# Nanobody variants against an ABM domain-containing protein

The target is an ABM domain-containing protein from an Acidimicrobiaceae bacterium.

Target sequence: MIVLAGNITFDPERSDDMLAAVATVVEATRAEEGCLEYVIAADPLIAGQLNLFERWESDEHLGAHQKADHSRIFQRALGDCGMSGVSIERYDGASVTKLL

Starting nanobody sequence: QVQLVESGGGLVQPGGSLRLSCAASGFDLDDYWNNWYRQVPGQGLEWVTSIIFDFLETYADSVKGRFTVSRDNPKSTVSLQMNSLKPEDTGVYYCMAQQFYNPDYYHWGQGTQVTVSS

Modelled complex:
């Protein structure tokens, strides 16, 4: 199991277009095999920031996701919306305890 | 077989320009993001620039405004345009590709020598 977490920065004047592209990629990605969780959300305080949280069953599933048409469409939307930064961390081997 | 091959290094006078090229073969460059590093004489390996996709570029402060990184996906090449070169830019320049989601998959080139001297 792989966890990805981080943020993306983009041109805040493009927020409407960016969030429309986010909704599209999230819907398609949640239908993928091996997608356990997939969240992209606007930061409530920082204009032009998207926060990411993803869980994937395996590297094979994550590799397939990277090559998917909806992933490449989202990549183009990031460029069109003035993506200016990215910080993503990968977590392997984490213990998971359900609290609620 | 998987390779990254740098070219375009050489001897240039201060204030001159060079264009480095990095040709990828045996793997899909679309799955990777790219870096340039340099080995400066008497110092360690220094990060110079990165490109994510073909549009998100970042630069070390020492080269910002003088160097431009680019990527040509159809040609499977990464390029580094180096302008206003200084003696302190002298070193061996390495191209590096790292997979987006799996840090265990990366490739280094062999390096190309850049010498800036009067």
């Amino acid at each position: 199991m792989i966890v990805l977490a981080g943020n993306i920065t983009f041109d805040p004047e493009r927020s409407d277009d960016m969030l429309a592209a986010v909704a599209t990629v999230v819907e398609a990605t949640r239908a993928e095999e091996g997608c356990l969780e997939y969240v992209i959300a606007a930061d409530p305080l920082i204009a032009g920031q998207l926060n990411l949280f993803e869980r994937w069953e395996s590297d094979e599933h994550l590799g397939a996701h990277q090559k998917a048409d909806h992933s490449r469409i989202f990549q183009r939307a990031l460029g069109d919306c003035g993506m200016s930064g990215v910080s993503i961390e990968r977590y392997d081997g984490a213990s998971v305890t359900k609290l609620l | 077989q998987v390779q990254l091959v740098e070219s375009g290094g050489g001897l240039v006078q201060p204030g001159g320009s060079l264009r480095l090229s990095c040709a990828a073969s045996g793997f899909d460059l679309d799955d990777y993001w790219n870096n340039w590093y340099r080995q400066v004489p008497g110092q360690g390996l220094e990060w110079v620039t990165s490109i994510i996709f073909d549009f998100l570029e970042t630069y070390a402060d020492s080269v910002k405004g003088r160097f431009t990184v680019s990527r040509d996906n159809p040609k499977s090449t990464v390029s580094l345009q180096m302008n206003s070169l200084k003696p302190e830019d002298t070193g061996v320049y390495y191209c590096m590709a790292q997979q987006f989601y799996n840090p265990d998959y990366y490739h280094w080139g062999q390096g190309t020598q850049v010498t800036v001297s009067s």

All structures and binding effects here are computed predictions, not measurements.

## D31Q and F53L

Binder D31, in CDR1, forms a salt bridge with target K67 and a backbone hydrogen bond to target Q66. Binder F53, in CDR2, rests against target Q75 and M83. With both replaced, the variant underperforms the starting design in silico by a wide margin. It cannot be placed reliably on the target, perhaps owing to the lost charge, the lost ring or both.

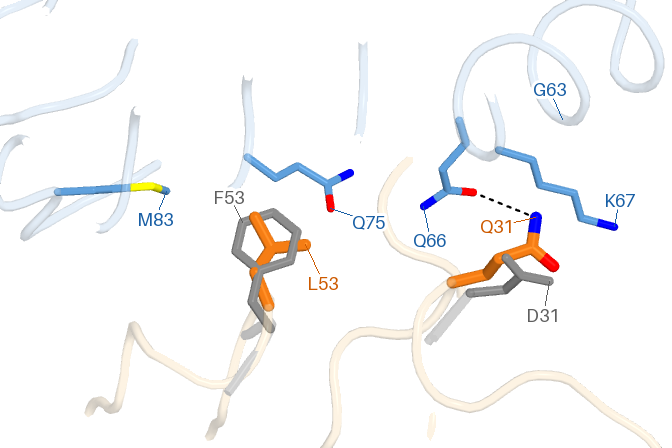
D31Q and F53L near target Q66, K67, Q75 and M83, with old side chains gray, new ones orange and target residues blue. Dashes in these pictures mark polar contacts in a single prediction; the discussion ignores those that don't recur across predictions.

## D31N and F55L

Binder D31 gives up the charge that pairs with target K67, while binder F55, which lies against target L78, G79 and M83, becomes leucine. The result is expected to be a much weaker binder than the start. No dependable binding geometry emerges, so the effects of these two conservative changes cannot be separated.

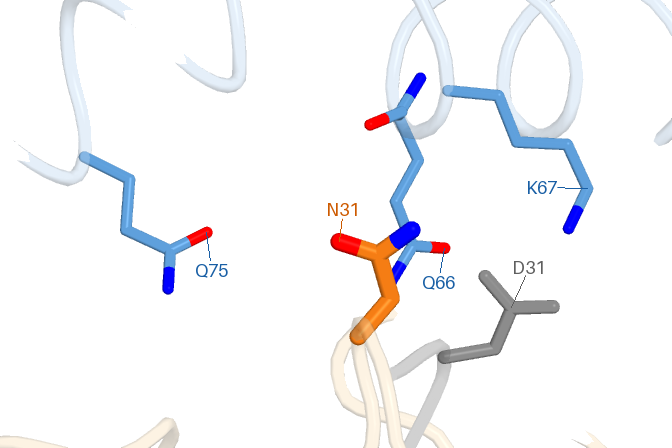
D31N overlaid on the earlier design's pose, with target Q66, K67 and Q75.

## L56Y and F100Y

Binder L56 lies along target M83, S84, G85 and V86, mostly a strand, and binder F100, in CDR3, touches target Q66. Tyrosine at both positions outperforms the start in silico, making this the best design so far.

Both tyrosines keep those contacts, and Y56 adds a hydrogen bond to the backbone of target S84, although binder D31 loses its bond to target Q66. A flat ring with a polar tip plausibly suits the exposed strand, but either change could be responsible.

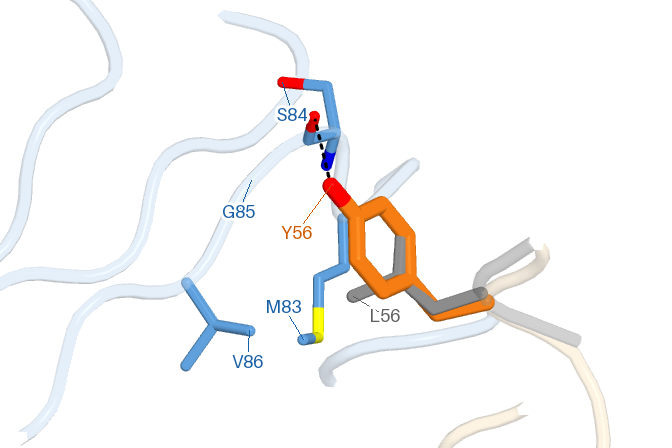
L56Y beside target M83, S84, G85 and V86.

## D30E and Q99N

Binder D30 only grazes target Q66 and R72, and binder Q99 has no lasting target contact. With the first lengthened and the second shortened, the variant is expected to be a stronger binder than the best design so far, and both changes carry forward.

E30 forms a salt bridge with target R72, and N99 hydrogen-bonds to target Q66. Binder D28 switches its salt bridge from target K67 to R72, and binder D31 regains its backbone bond to Q66. The adjusted lengths probably put similar chemical groups at better distances from their partners.

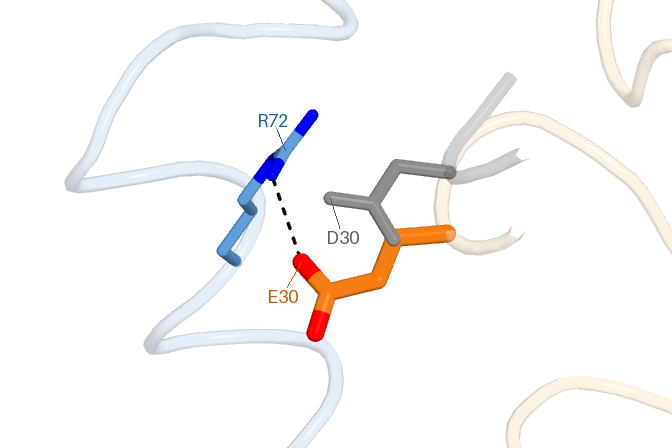
D30E with target R72.

## Y56S and Y101N

Binder Y56 covers target M83 through V86. Binder Y101 sits against target L4, L62, H65 and Q66, with a backbone hydrogen bond to target R90. Small polar residues at both sites greatly underperform the best design so far in silico. The complex is too uncertain to interpret, though the loss of two broad packing surfaces may contribute.

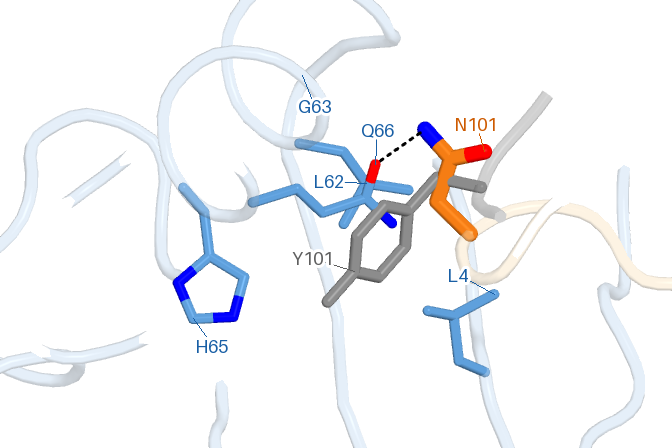
Y101N among target L4, L62, H65 and Q66.

## D28Q and Y56T

Glutamine replaces binder D28, which pairs with target R72, and threonine replaces binder Y56 along the target strand. A far weaker binder than the best design so far is expected. The prediction settles on no trustworthy arrangement. Threonine, like serine, may be too small to cover the strand, but the missing charge could also matter.

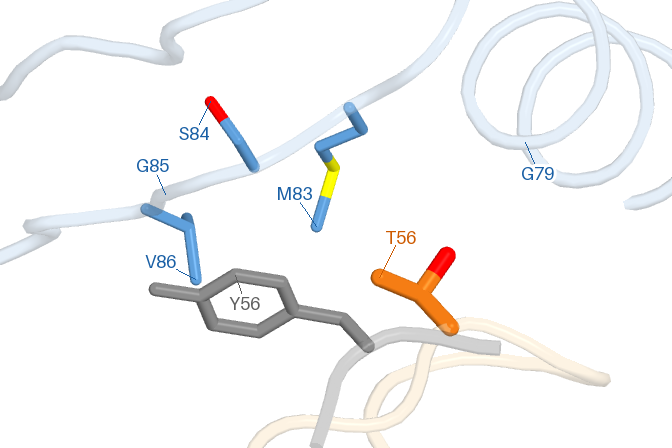
Y56T with target G79 and M83 through V86.

## D31Y and F55Q

In the best design so far, binder D31 touches target Q66 and forms salt bridges with target K67 and R72, while binder F55 meets target L78, G79 and M83. In silico, this variant underperforms heavily.

Y31 keeps the backbone bond to Q66 and leans on K67 but cannot form salt bridges, and binder D28 also loses its bridge to R72. Q55 reaches only G79, while binder F53 picks up L78. Weaker charge pairing is a likely cost, possibly compounded by reduced packing.

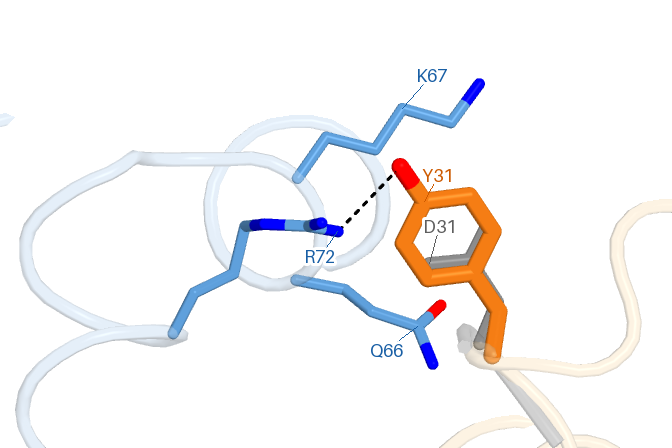
D31Y near target Q66, K67 and R72.

## D28S and F55K

Binder D28, a partner of target R72, becomes serine, and lysine replaces binder F55 against target L78, G79 and M83. This pair is expected to give a much weaker binder than the best design so far.

S28 hardly reaches R72. K55 retains only G79 from the old patch and gains a salt bridge with target D80. That bridge apparently fails to offset the lost acid, the lost ring or both.

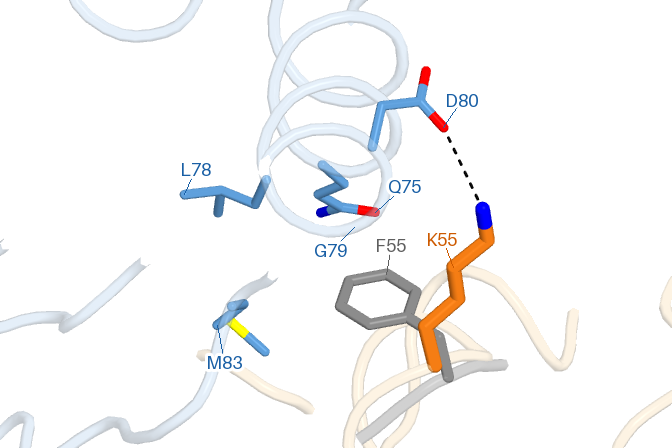
F55K with target L78, G79, D80 and M83.

## D28G and Y101F

Glycine removes the binder D28 side chain that pairs with target R72. Phenylalanine removes just the hydroxyl of binder Y101, which contacts target L4, L62, H65 and Q66. The variant underperforms the best design so far in silico.

G28 makes no stable contact, and binder E30 loses its bridge to R72 as well. F101 keeps the tyrosine's contacts except H65. Disrupted pairing around R72 is a reasonable explanation, although the hydroxyl may count too.

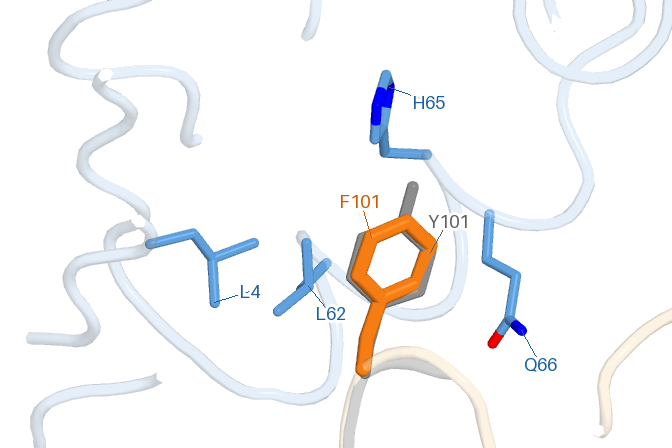
Y101F among target L4, L62, H65 and Q66.

## D31Q and F55N

Neutral amides replace binder D31, which bridges to target K67 and R72, and binder F55, which covers target L78, G79 and M83. Compared with the best design so far, the expected result is a far weaker binder.

Q31 keeps the backbone bond to target Q66 but neither salt bridge, and N55 touches only G79. The resemblance to D31Y with F55Q suggests that contact alone does not replace the charge at position 31, though neither variant isolates it.

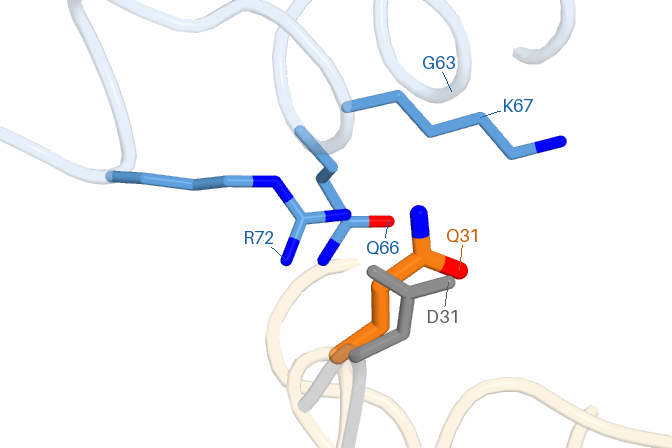
D31Q near target G63, Q66, K67 and R72.

## T58K and Y100F

Binder T58 has no persistent target contact, and binder Y100 only brushes target Q66. Changing both yields a variant that underperforms the best design so far in silico. K58 likewise finds no partner, and F100 just skims target Q66 and Q75, so the contacts do not explain the decline.

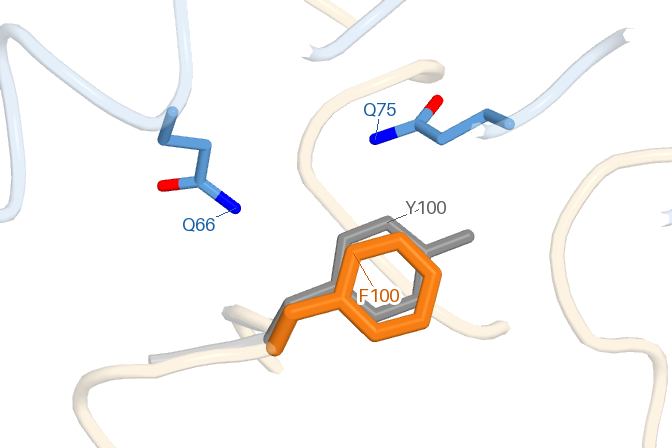
Y100F beside target Q66 and Q75.

## W33E and I52L

Binder W33 makes no consistent contact with the target, and binder I52 lightly touches target M83 and V86. This variant is expected to be a stronger binder and replaces the best design so far.

E33 still has no steady partner and L52 only grazes V86, but other residues adjust. Binder Y100 settles against target Q66 and hydrogen-bonds to target Q75, binder E30 presses against target R72, and binder Y56 loses its bond to target S84. The benefit may be indirect, through the way the loops sit.

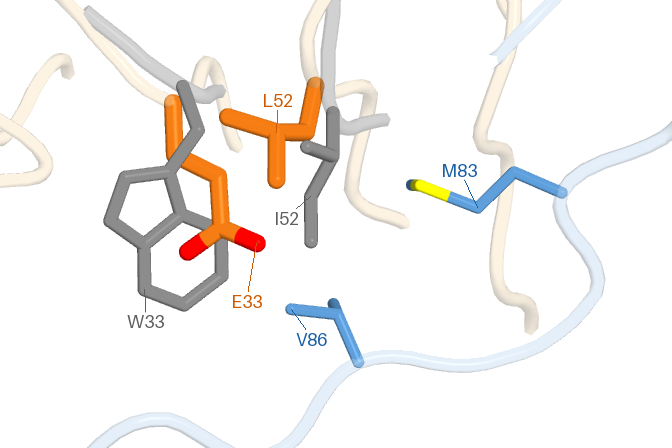
I52L and W33E with target M83 and V86.

## Y101E and N102F

Binder Y101 lies against target L4, L62, H65 and Q66, and neighboring binder N102 hydrogen-bonds to target D59. The variant severely underperforms the best design so far in silico and has no credible modelled placement. A charge beside two leucines is probably costly, and a phenylalanine side chain cannot hydrogen-bond to D59.

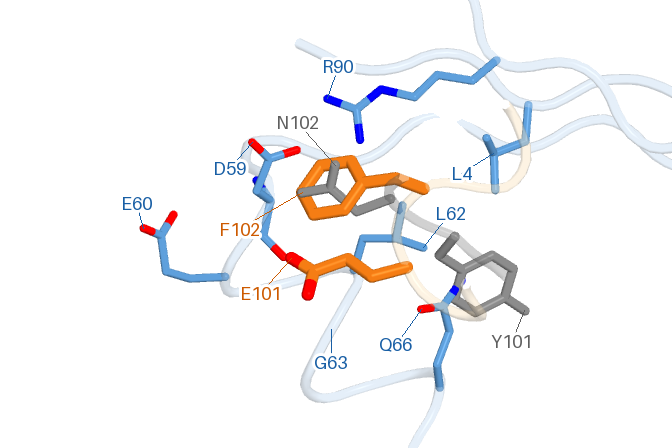
Y101E and N102F near target L4, D59, L62, Q66 and R90.

## Y56I and N99L

Aliphatic residues replace binder Y56, which spans target M83 through V86, and binder N99, which hydrogen-bonds to target Q66. The expectation is a much weaker binder than the best design so far.

I56 touches only M83, and L99 has no regular contact. Binder D31 loses its hold on Q66 and binder Y101 leaves target L4. New contacts, including a hydrogen bond from binder Y100 to Q66, apparently cannot compensate for the uncovered strand and these other losses.

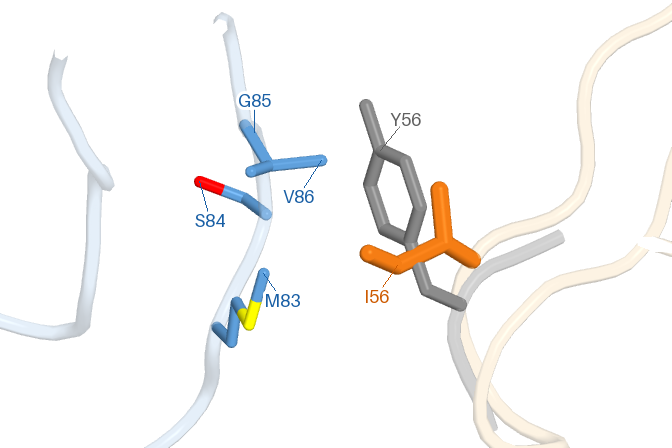
Y56I along target M83, S84, G85 and V86.

## F55L and Y101Q

Leucine replaces binder F55 at target L78, G79 and M83, and glutamine replaces binder Y101 at target L4, L62, H65 and Q66. In silico, the variant underperforms the best design so far by a large margin. Its position on the target is uncertain, so a poor fit of either side chain is only a guess.

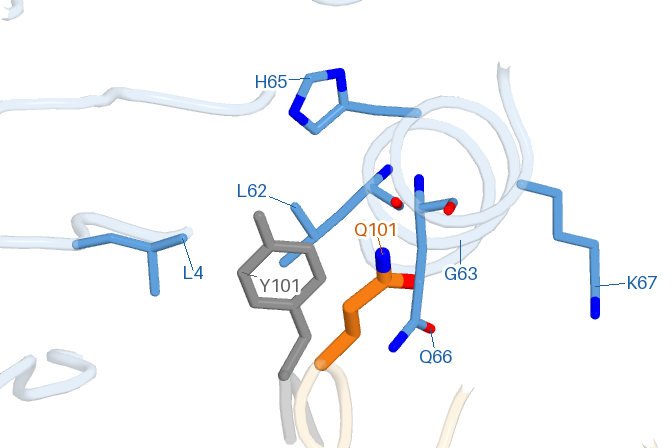
Y101Q overlaid on the earlier design's pose, with target L4, L62, H65 and Q66.

## F55T and Y101T

The same binder rings, F55 by target L78, G79 and M83 and Y101 by target L4, L62, H65 and Q66, both become threonine. The variant performs about level with the best design so far in silico, and the changes are not carried forward.

T55 touches only G79, while binder F53 takes up L78. T101 keeps L62, Q66 and the backbone bond to target R90, and adds a hydrogen bond to Q66. That bond may offset some lost packing, but the contacts do not fully explain the tolerance. Neither ring appears strictly required.

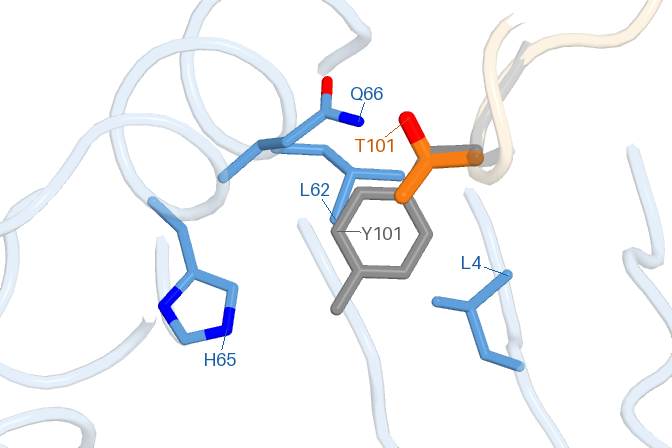
Y101T among target L4, L62, H65 and Q66.

## The design with D30E, W33E, I52L, L56Y, Q99N and F100Y

The best design overall is the W33E and I52L variant, which inherits L56Y, F100Y, D30E and Q99N. It is expected to be a far stronger binder than the start, and its interface is predicted with confidence.

Final sequence: QVQLVESGGGLVQPGGSLRLSCAASGFDLEDYENNWYRQVPGQGLEWVTSILFDFYETYADSVKGRFTVSRDNPKSTVSLQMNSLKPEDTGVYYCMAQNYYNPDYYHWGQGTQVTVSS

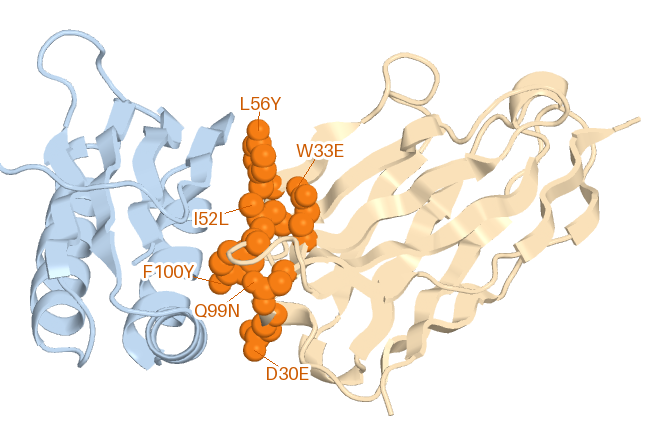
The final complex, with the target pale blue, the binder pale orange and side chains that differ from the start as orange spheres.

## What the predictions favor for this target

Every variant pairs two changes, so preferences at single positions are inferences. In CDR1, the predictions favor acids: binder D28, E30 and D31 pair with target R72, and D31 also with target K67. Every variant that removes the charge at 28 or 31 underperforms in silico.

In CDR2, they favor broad packing surfaces, with binder F53 and F55 against the target helix ending near M83, and binder Y56 along the following strand. Variants with serine, threonine or isoleucine at 56 fare much worse. Binder E33 and L52 are favored together despite little direct contact.

In CDR3, they favor hydrogen-bonding side chains: binder N99 for target Q66, Y100 for target Q75 and N102 for target D59. Binder Y101 adds packing against target L4 and L62 and a backbone bond to target R90.

Threonines at binder 55 and 101 are tolerated together, but every other replacement tried at either site belongs to a variant predicted to bind more weakly. The predictions thus argue against charged or amide side chains at those two positions, against shrinking binder Y56 and against neutralizing the acids that face target K67 and R72.